# A nanobody against the helices of a Kribbella sigma factor domain

How does a protein loop hold on to a helical surface where greasy side chains and charges lie side by side? It has to cover the nonpolar patches without stranding a polar group away from water. That is the problem posed by our target, an RNA polymerase sigma factor 70 region 4 type 2 domain-containing protein from Kribbella, of which this sequence may be one domain.

The target: MDDPRADIATLYRQTWPRLIGVLVSIGASRVDAELIAQEAYAKLFGRWDAICRFEDPEAWVRGVAVRTVVGRLGRRQVVARALARLNGGAPRRGPAGDVAGALAGMTPEQRAVVVLHEVMELPVDQIAVDLELPIGGVNARLARAWRALGLVHEDA

The starting nanobody: QVQLVESGGGLVQAGGSLRLSCAASGRTSSTASMGWFRQAQGKEREFVATISLSAGTTYYTNSVKGRFTISRDDATNTVYLQMNSLKPEDTAIYYCAAFPDPPLFGLLWEYLDSYWGQGTQVTVSS

The two are predicted to dock like this:
Amino acid sequence: MDDPRADIATLYRQTWPRLIGVLVSIGASRVDAELIAQEAYAKLFGRWDAICRFEDPEAWVRGVAVRTVVGRLGRRQVVARALARLNGGAPRRGPAGDVAGALAGMTPEQRAVVVLHEVMELPVDQIAVDLELPIGGVNARLARAWRALGLVHEDA
Amino acid sequence: QVQLVESGGGLVQAGGSLRLSCAASGRTSSTASMGWFRQAQGKEREFVATISLSAGTTYYTNSVKGRFTISRDDATNTVYLQMNSLKPEDTAIYYCAAFPDPPLFGLLWEYLDSYWGQGTQVTVSS
Repeated sequence: MDDPRADIATLYRQTWPRLIGVLVSIGASRVDAELIAQEAYAKLFGRWDAICRFEDPEAWVRGVAVRTVVGRLGRRQVVARALARLNGGAPRRGPAGDVAGALAGMTPEQRAVVVLHEVMELPVDQIAVDLELPIGGVNARLARAWRALGLVHEDA
Repeated sequence: QVQLVESGGGLVQAGGSLRLSCAASGRTSSTASMGWFRQAQGKEREFVATISLSAGTTYYTNSVKGRFTISRDDATNTVYLQMNSLKPEDTAIYYCAAFPDPPLFGLLWEYLDSYWGQGTQVTVSS
């Protein structure tokens, strides 16, 4: 009677809408966010025994999905910059001092760190695990994001 | 509180085509996904195809990929299954289902809340 699918279904129902919101906030389209999230849960499904025993299943699936979105957006940004150069233009950035404009001007990696830290309220060491970065890499991305938002890091 | 009515089933020769329809009514605004499932005589119900109502993404079981196409008409709350190149092993009762949460490529459908139609028979003769 031990059917891990019931436990996975419970986790899925409790967490998937929040994950979609995170991925869209980082910059994925709704279509991509749904596909990427479902693929991440499908991977969890296939690895459930190991993940539930040795890791945090929600953090694991979130990390998979966020890294996928960041990777795809990074490739699209490189292609868009290449196309803009062929057409004689530079990529447009949002207005300085505007939070929405500053977020739109960030790299996908910076935006992921900001969303995980400020919206999900995750501590830096958890963000490092989620993104497979050293803690210093997370702090560097936060510092750069705060400069883009016109904020100075207050702990010196 | 979602009612589903399937239609379009029937008898067809191998290699033929059929188009199934599923009209949804009731509290459809809370439905995230709809899909088709089938049950052959003496076998368990199995996943065939799903479509996301918000994003339009589709997923198919391997045995029907390239032959079946799921689609929707949001104006009429109707989902279709176009079945081409039909084989005798496609013979089954076909059920339409609606899910408040997407069934994860057909992996979790047995463990998620769902609404079902009465089914429509598809028979493919050799």

Every structure and outcome here is computed, a model's prediction of binding rather than a measurement. Numbering runs sequentially along each chain, without an antibody scheme.

At the start, the binder's CDR3 loop lies across the target's Tyr12, Trp16, Tyr41 and Phe45, while CDR2 reaches the target's Glu34. Each step edits the best design so far, which we call the template.

## CDR3 along the first helix

We begin with P102V, Y111E and L112F. The binder's Pro102 makes a backbone hydrogen bond to target Tyr12 and rests on Trp16. Tyr111 bonds to target Asp3 and touches Arg5 and Ala6, and Leu112 meets Tyr12 and Arg13. Predicted binding is essentially unchanged, so the template stays. Glu111 forms a salt bridge with target Arg5 but sits near the like charge of Asp3. Val102 keeps Trp16 without the backbone bond, and Phe112 covers Ala9 and Tyr12. Gains and losses may cancel.

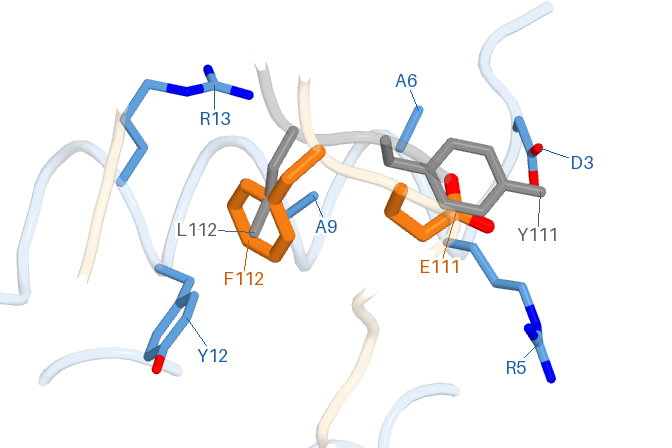
Y111E and L112F near target Asp3, Arg5 and Tyr12, with old side chains gray, new ones orange and target residues blue. In every panel, a dashed line is a polar contact in that particular model; the description keeps to bonds found in a majority of the models.

The second step pairs L108Y with Y111F. Leu108 nestles against the target's Arg5, Ala9, Tyr12 and Phase-neighboring Phe45, and Tyr111 has its bond to Asp3. By the model, this variant is far less likely to bind, and it has no reliable pose. One edit adds a hydroxyl in a largely nonpolar spot and the other removes one from a hydrogen bond. Either could be costly.

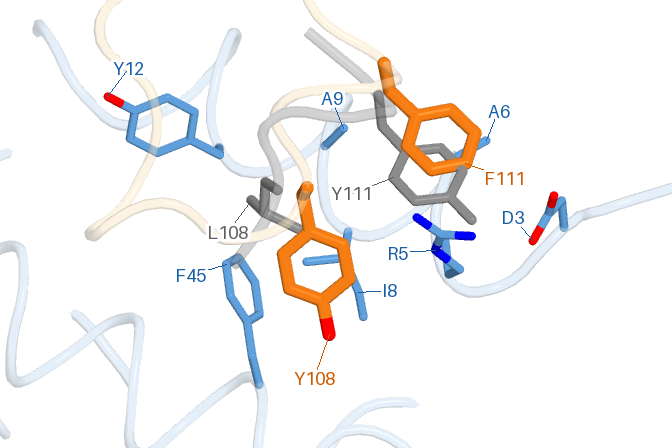
L108Y and Y111F with target Asp3, Arg5, Tyr12 and Phe45.

## CDR2 and the helix bearing Glu34

Step three brings S52L, S54R and D101T. Both serines hydrogen-bond to target Glu34, and Asp101 bonds to Trp16. The edits are predicted to boost binding, and this design becomes the template. Arg54 forms a salt bridge with target Glu34, despite the nearby positive charge of Arg30. Leu52 leans on target Gln38, Thr101 on Tyr12 and Trp16, and the binder's Pro103 gains a backbone bond to Gln38. Charge pairing and added packing plausibly help, though we cannot divide the credit.

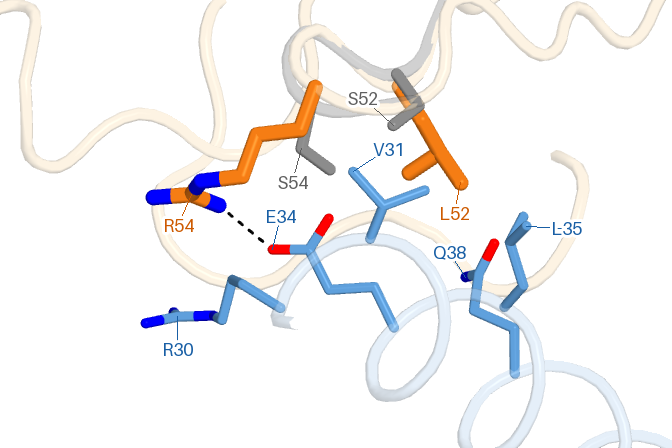
S52L and S54R near target Arg30, Glu34 and Gln38, with the old binder laid onto the new pose.

Now take L104A with F105L. Leu104 contacts the target's Gln38, Tyr41, Ala42 and Phe45, while Phe105 covers Gln38 and Ala42. The prediction is sharply diminished binding, with no dependable placement. Alanine probably leaves empty much of the space that Leu104 fills, although the neighboring edit may contribute.

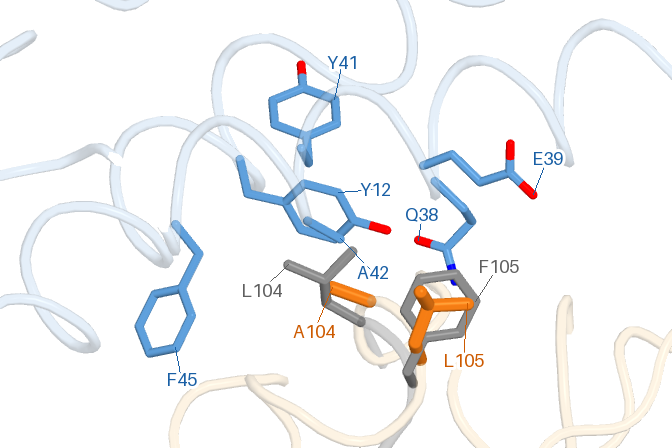
L104A and F105L beside target Gln38, Tyr41, Ala42 and Phe45.

Step five tries R54P and Y111Q. Arg54 holds the bridge to target Glu34. Tyr111 bonds to Asp3, lies along Arg5, Ala6 and Ala9, and has a backbone bond to Arg13. The model finds binding much less likely. Pro54 makes no lasting contact, and Gln111 keeps only Ala9 and the backbone bond. The likely cost is a looser hold at both ends of the site.

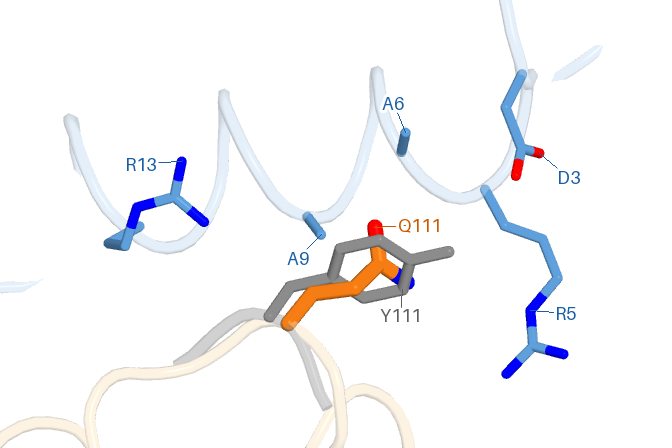
Y111Q with target Asp3, Arg5, Ala9 and Arg13.

## CDR3 over the aromatic residues

Next come P103Q, L107S and L108K. Pro103's backbone bonds to target Gln38, both leucines touch Phe45, and Leu108 also reaches Ala9 and Tyr12. Together they are predicted to diminish binding greatly, and no clear pose emerges. A hydroxyl and a charge are presumably poor substitutes for hydrocarbon against Phe45.

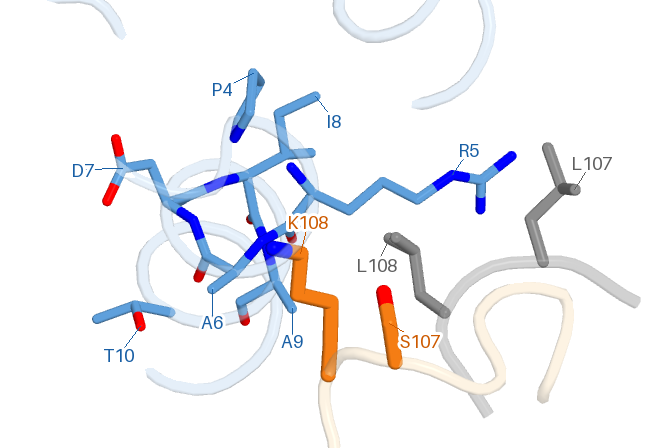
L107S and L108K near target Arg5, Ile8 and Ala9, with the variant laid onto the template's pose.

In step seven we have P102A and L112K. Pro102 bonds through its backbone to target Tyr12 and sits against Trp16 and Gln38, while Leu112 rests on Tyr12. The variant is far less likely to bind, by the model, which cannot place it with confidence. Alanine offers less packing surface, and lysine may bring positive charge close to target Arg13.

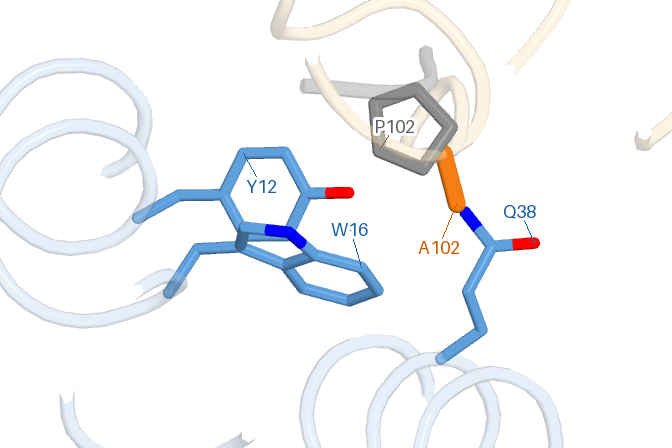
P102A with target Tyr12, Trp16 and Gln38, the variant laid onto the template's pose.

Step eight combines T101H, P102T and Y111F. Thr101 and Pro102 both lie against target Tyr12 and Trp16, and Tyr111 bonds to Asp3. Predicted binding falls steeply, leaving no trustworthy structure. A bulky histidine next to a more polar residue at 102 may fit the aromatic surface poorly, but that is conjecture.

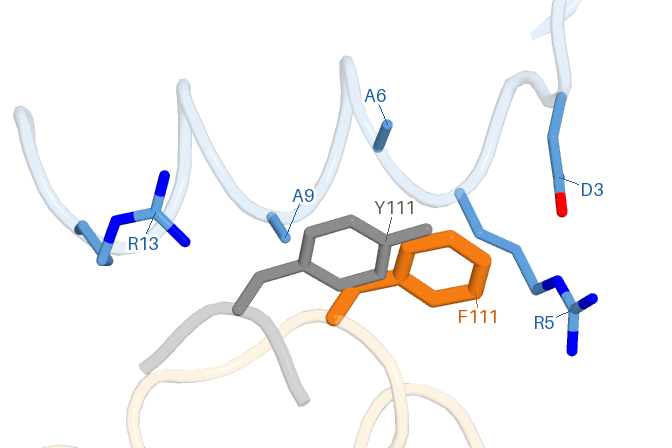
Y111F near target Asp3, Arg5 and Ala6.

Then come L52F, P103K and L112I. Leu52 touches target Gln38, Pro103 bonds to it, and Leu112 meets Tyr12. The model rates binding as much less likely and settles on no pose. Losing the proline could loosen the loop, and the other edits alter side-chain shape, so the cause stays open.

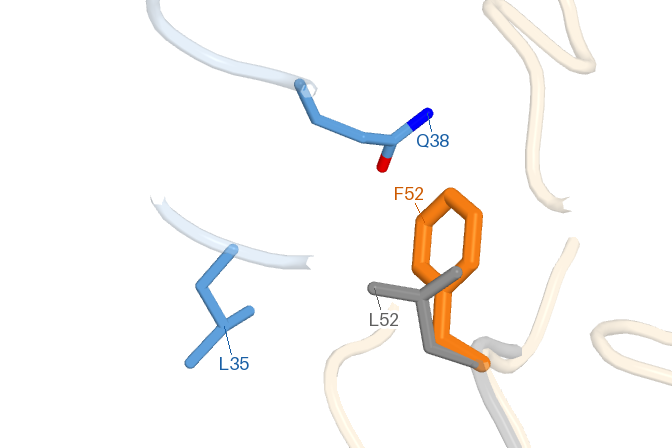
L52F near target Leu35 and Gln38, with the variant laid onto the template's pose.

Step ten is L107N with Y111D. Leu107 lies on target Phe45, and Tyr111 runs along the first helix by Asp3. The pair is predicted to diminish binding severely, with the placement left uncertain. Asparagine may suit Phe45 poorly. Aspartate could repel Asp3, but glutamate is tolerated here in step one, so charge alone is a weak explanation.

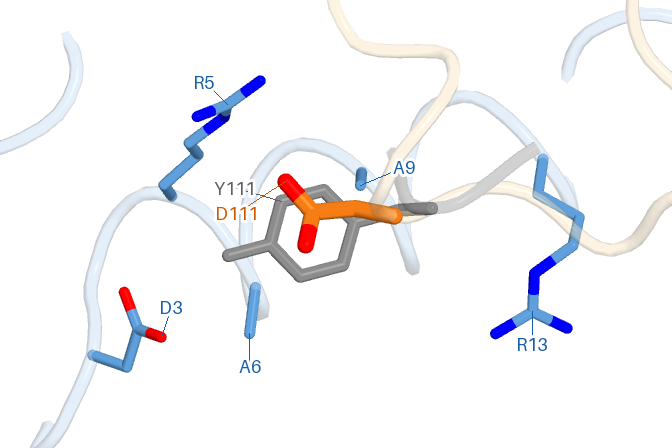
Y111D with target Asp3, Arg5 and Arg13.

## Contacts around Leu35 and Gln38

Consider A55G and L112D. Ala55 touches target Leu35, and Leu112 touches Tyr12. By the model, binding becomes far less likely. Gly55 gains a backbone bond to target Glu34, but Arg54 loses its salt bridge, and Asp112 only grazes Arg13. The new bond seems unable to repay the lost bridge and nonpolar packing.

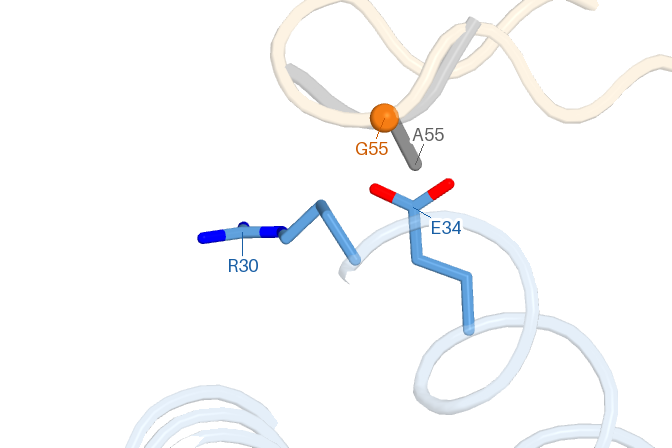
A55G near target Arg30 and Glu34, with the old binder laid onto the new pose.

Step twelve makes T31I, R54S and L104P. The binder's Thr31, in CDR1, has no stable contact. Arg54 pairs with target Glu34, and Leu104 sits among Gln38, Tyr41, Ala42 and Phase-neighboring Phe45. This set is predicted to diminish binding heavily, and the model offers no convincing pose. Serine gives up the charge pair, and proline probably cannot reproduce leucine's reach.

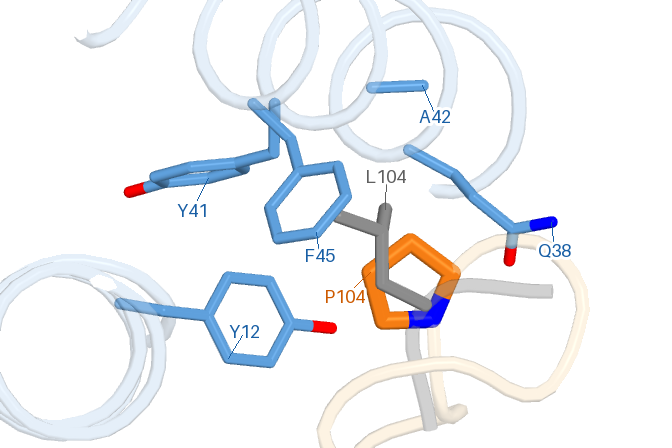
L104P among target Gln38, Tyr41, Ala42 and Phe45.

## The Phe45 patch and the first helix

We turn to F105Q and L108F. Phe105 covers target Gln38 and Ala42, and Leu108 contacts Ala9, Tyr12 and Phe45. The result is more likely to bind, by the model, and becomes the template. Phe108 spans the target's Arg5, Ile8, Ala9 and Phe45, while Gln105 makes a backbone bond to Gln38. Leu104 picks up Tyr12 in place of Phe45, and Tyr111 lets go of Asp3. A flat ring without a hydroxyl may fill this patch well, though the two edits are not tested apart.

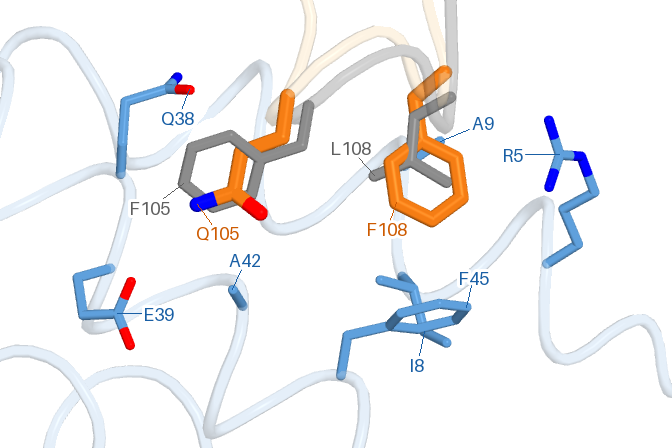
F105Q and L108F with target Arg5, Ile8, Gln38 and Phe45.

Step fourteen joins R54N to Y111F. Arg54 bridges to target Glu34, and Tyr111 now rests on Ala6 and Ala9. These edits are predicted to diminish binding. Asn54 keeps a neutral hydrogen bond to Glu34, while Phe111 keeps both alanines and adds Arg5. With that packing preserved, the lost salt bridge is the likelier cause.

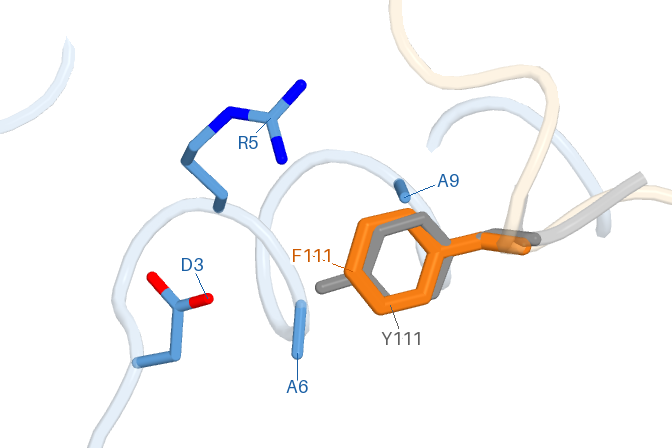
Y111F beside target Arg5, Ala6 and Ala9.

Now we apply L52Y, F108L and Y111R. Leu52 only brushes target Leu35 and Gln38, Phe108 fills the patch by Ile8 and Phe45, and Tyr111 covers Ala6 and Ala9. The model judges this design less likely to bind. Tyr52 bonds to target Gln38, but Pro103 stops doing so. Leu108 trades Arg5 and Ile8 for Tyr12. Arg111 keeps the alanines, yet the binder's Glu110 loses a salt bridge to target Arg5. These losses may outweigh the new contacts.

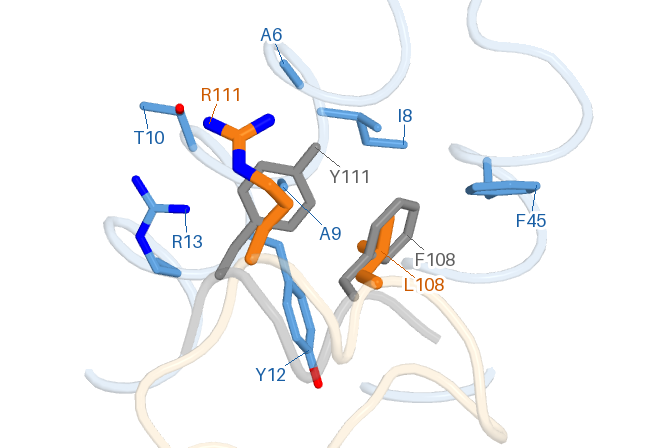
F108L and Y111R near target Ile8, Ala9, Arg13 and Phe45.

Step sixteen carries T101A, L107V and F108L. Thr101 lies on target Tyr12 and Trp16, Leu107 skims Phe45, and Phe108 reaches Arg5, Ile8, Ala9 and Phe45. Binding is much less likely, by the model. Ala101 keeps its partners and Val107 meets Phe45, but Leu108 misses Ile8 and Ala9. The backbone bonds from residues 103 and 105 to target Gln38 vanish, suggesting that smaller side chains let the loop shift.

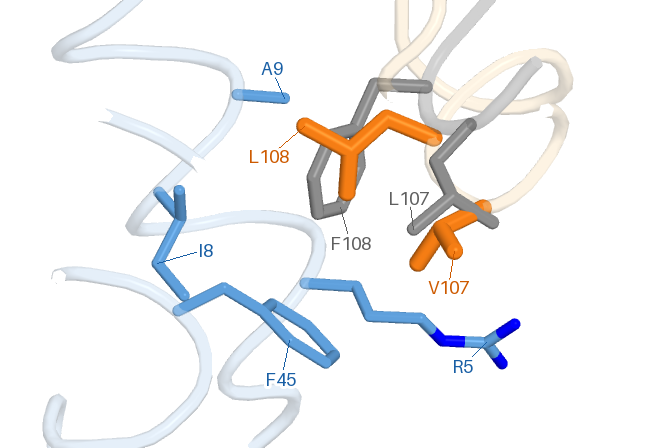
L107V and F108L with target Arg5, Ile8, Ala9 and Phe45.

In step seventeen the edits are Y111T and L112R. Tyr111 covers target Ala6 and Ala9, and Leu112 contacts Tyr12 and Arg13. They are predicted to diminish binding drastically, with no firm pose. Threonine offers less surface, and arginine may be repelled by target Arg13.

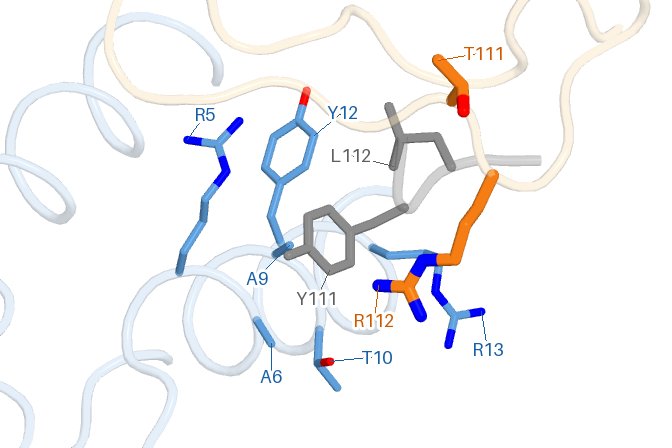
Y111T and L112R near target Ala6, Tyr12 and Arg13, with the variant laid onto the template's pose.

## The whole interface

The best design is the template from step thirteen, carrying S52L, S54R, D101T, F105Q and L108F. By the model it is far more likely to bind than the starting nanobody, although its predicted interface is only moderately confident.

Its sequence: QVQLVESGGGLVQAGGSLRLSCAASGRTSSTASMGWFRQAQGKEREFVATILLRAGTTYYTNSVKGRFTISRDDATNTVYLQMNSLKPEDTAIYYCAAFPTPPLQGLFWEYLDSYWGQGTQVTVSS

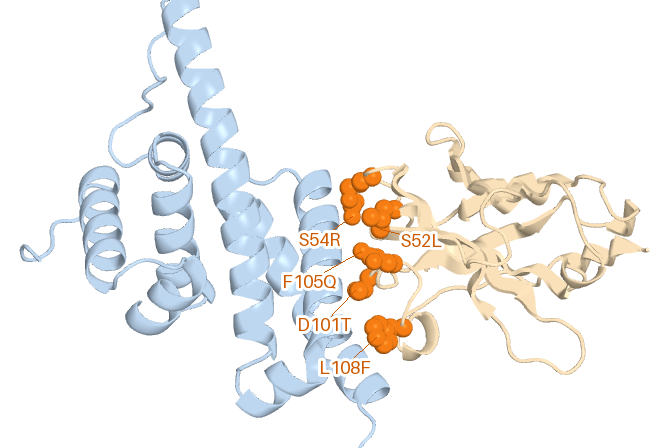
The final complex, with the target pale blue, the binder pale orange and side chains that differ from the start as orange spheres.

So what does this target want? Since the edits come in groups, each preference is an inference. The predictions favor a nonpolar core in CDR3: Leu104 against the target's Tyr12, Tyr41 and Ala42, Phe108 across Ile8, Ala9 and Phe45, and a leucine or perhaps phenylalanine at 112 on Tyr12. They favor compact Thr101 and Pro102 by the target's Trp16, backbone bonds from Pro103 and Gln105 to Gln38, and Tyr111 over Ala6 and Ala9. At the edges they favor complementary charges, with binder Arg54 on target Glu34 and binder Glu110 on target Arg5.

The predictions argue against shrinking or kinking position 104, placing polar groups at 107 or 108, putting either charge at 112, and giving up the salt bridge at 54.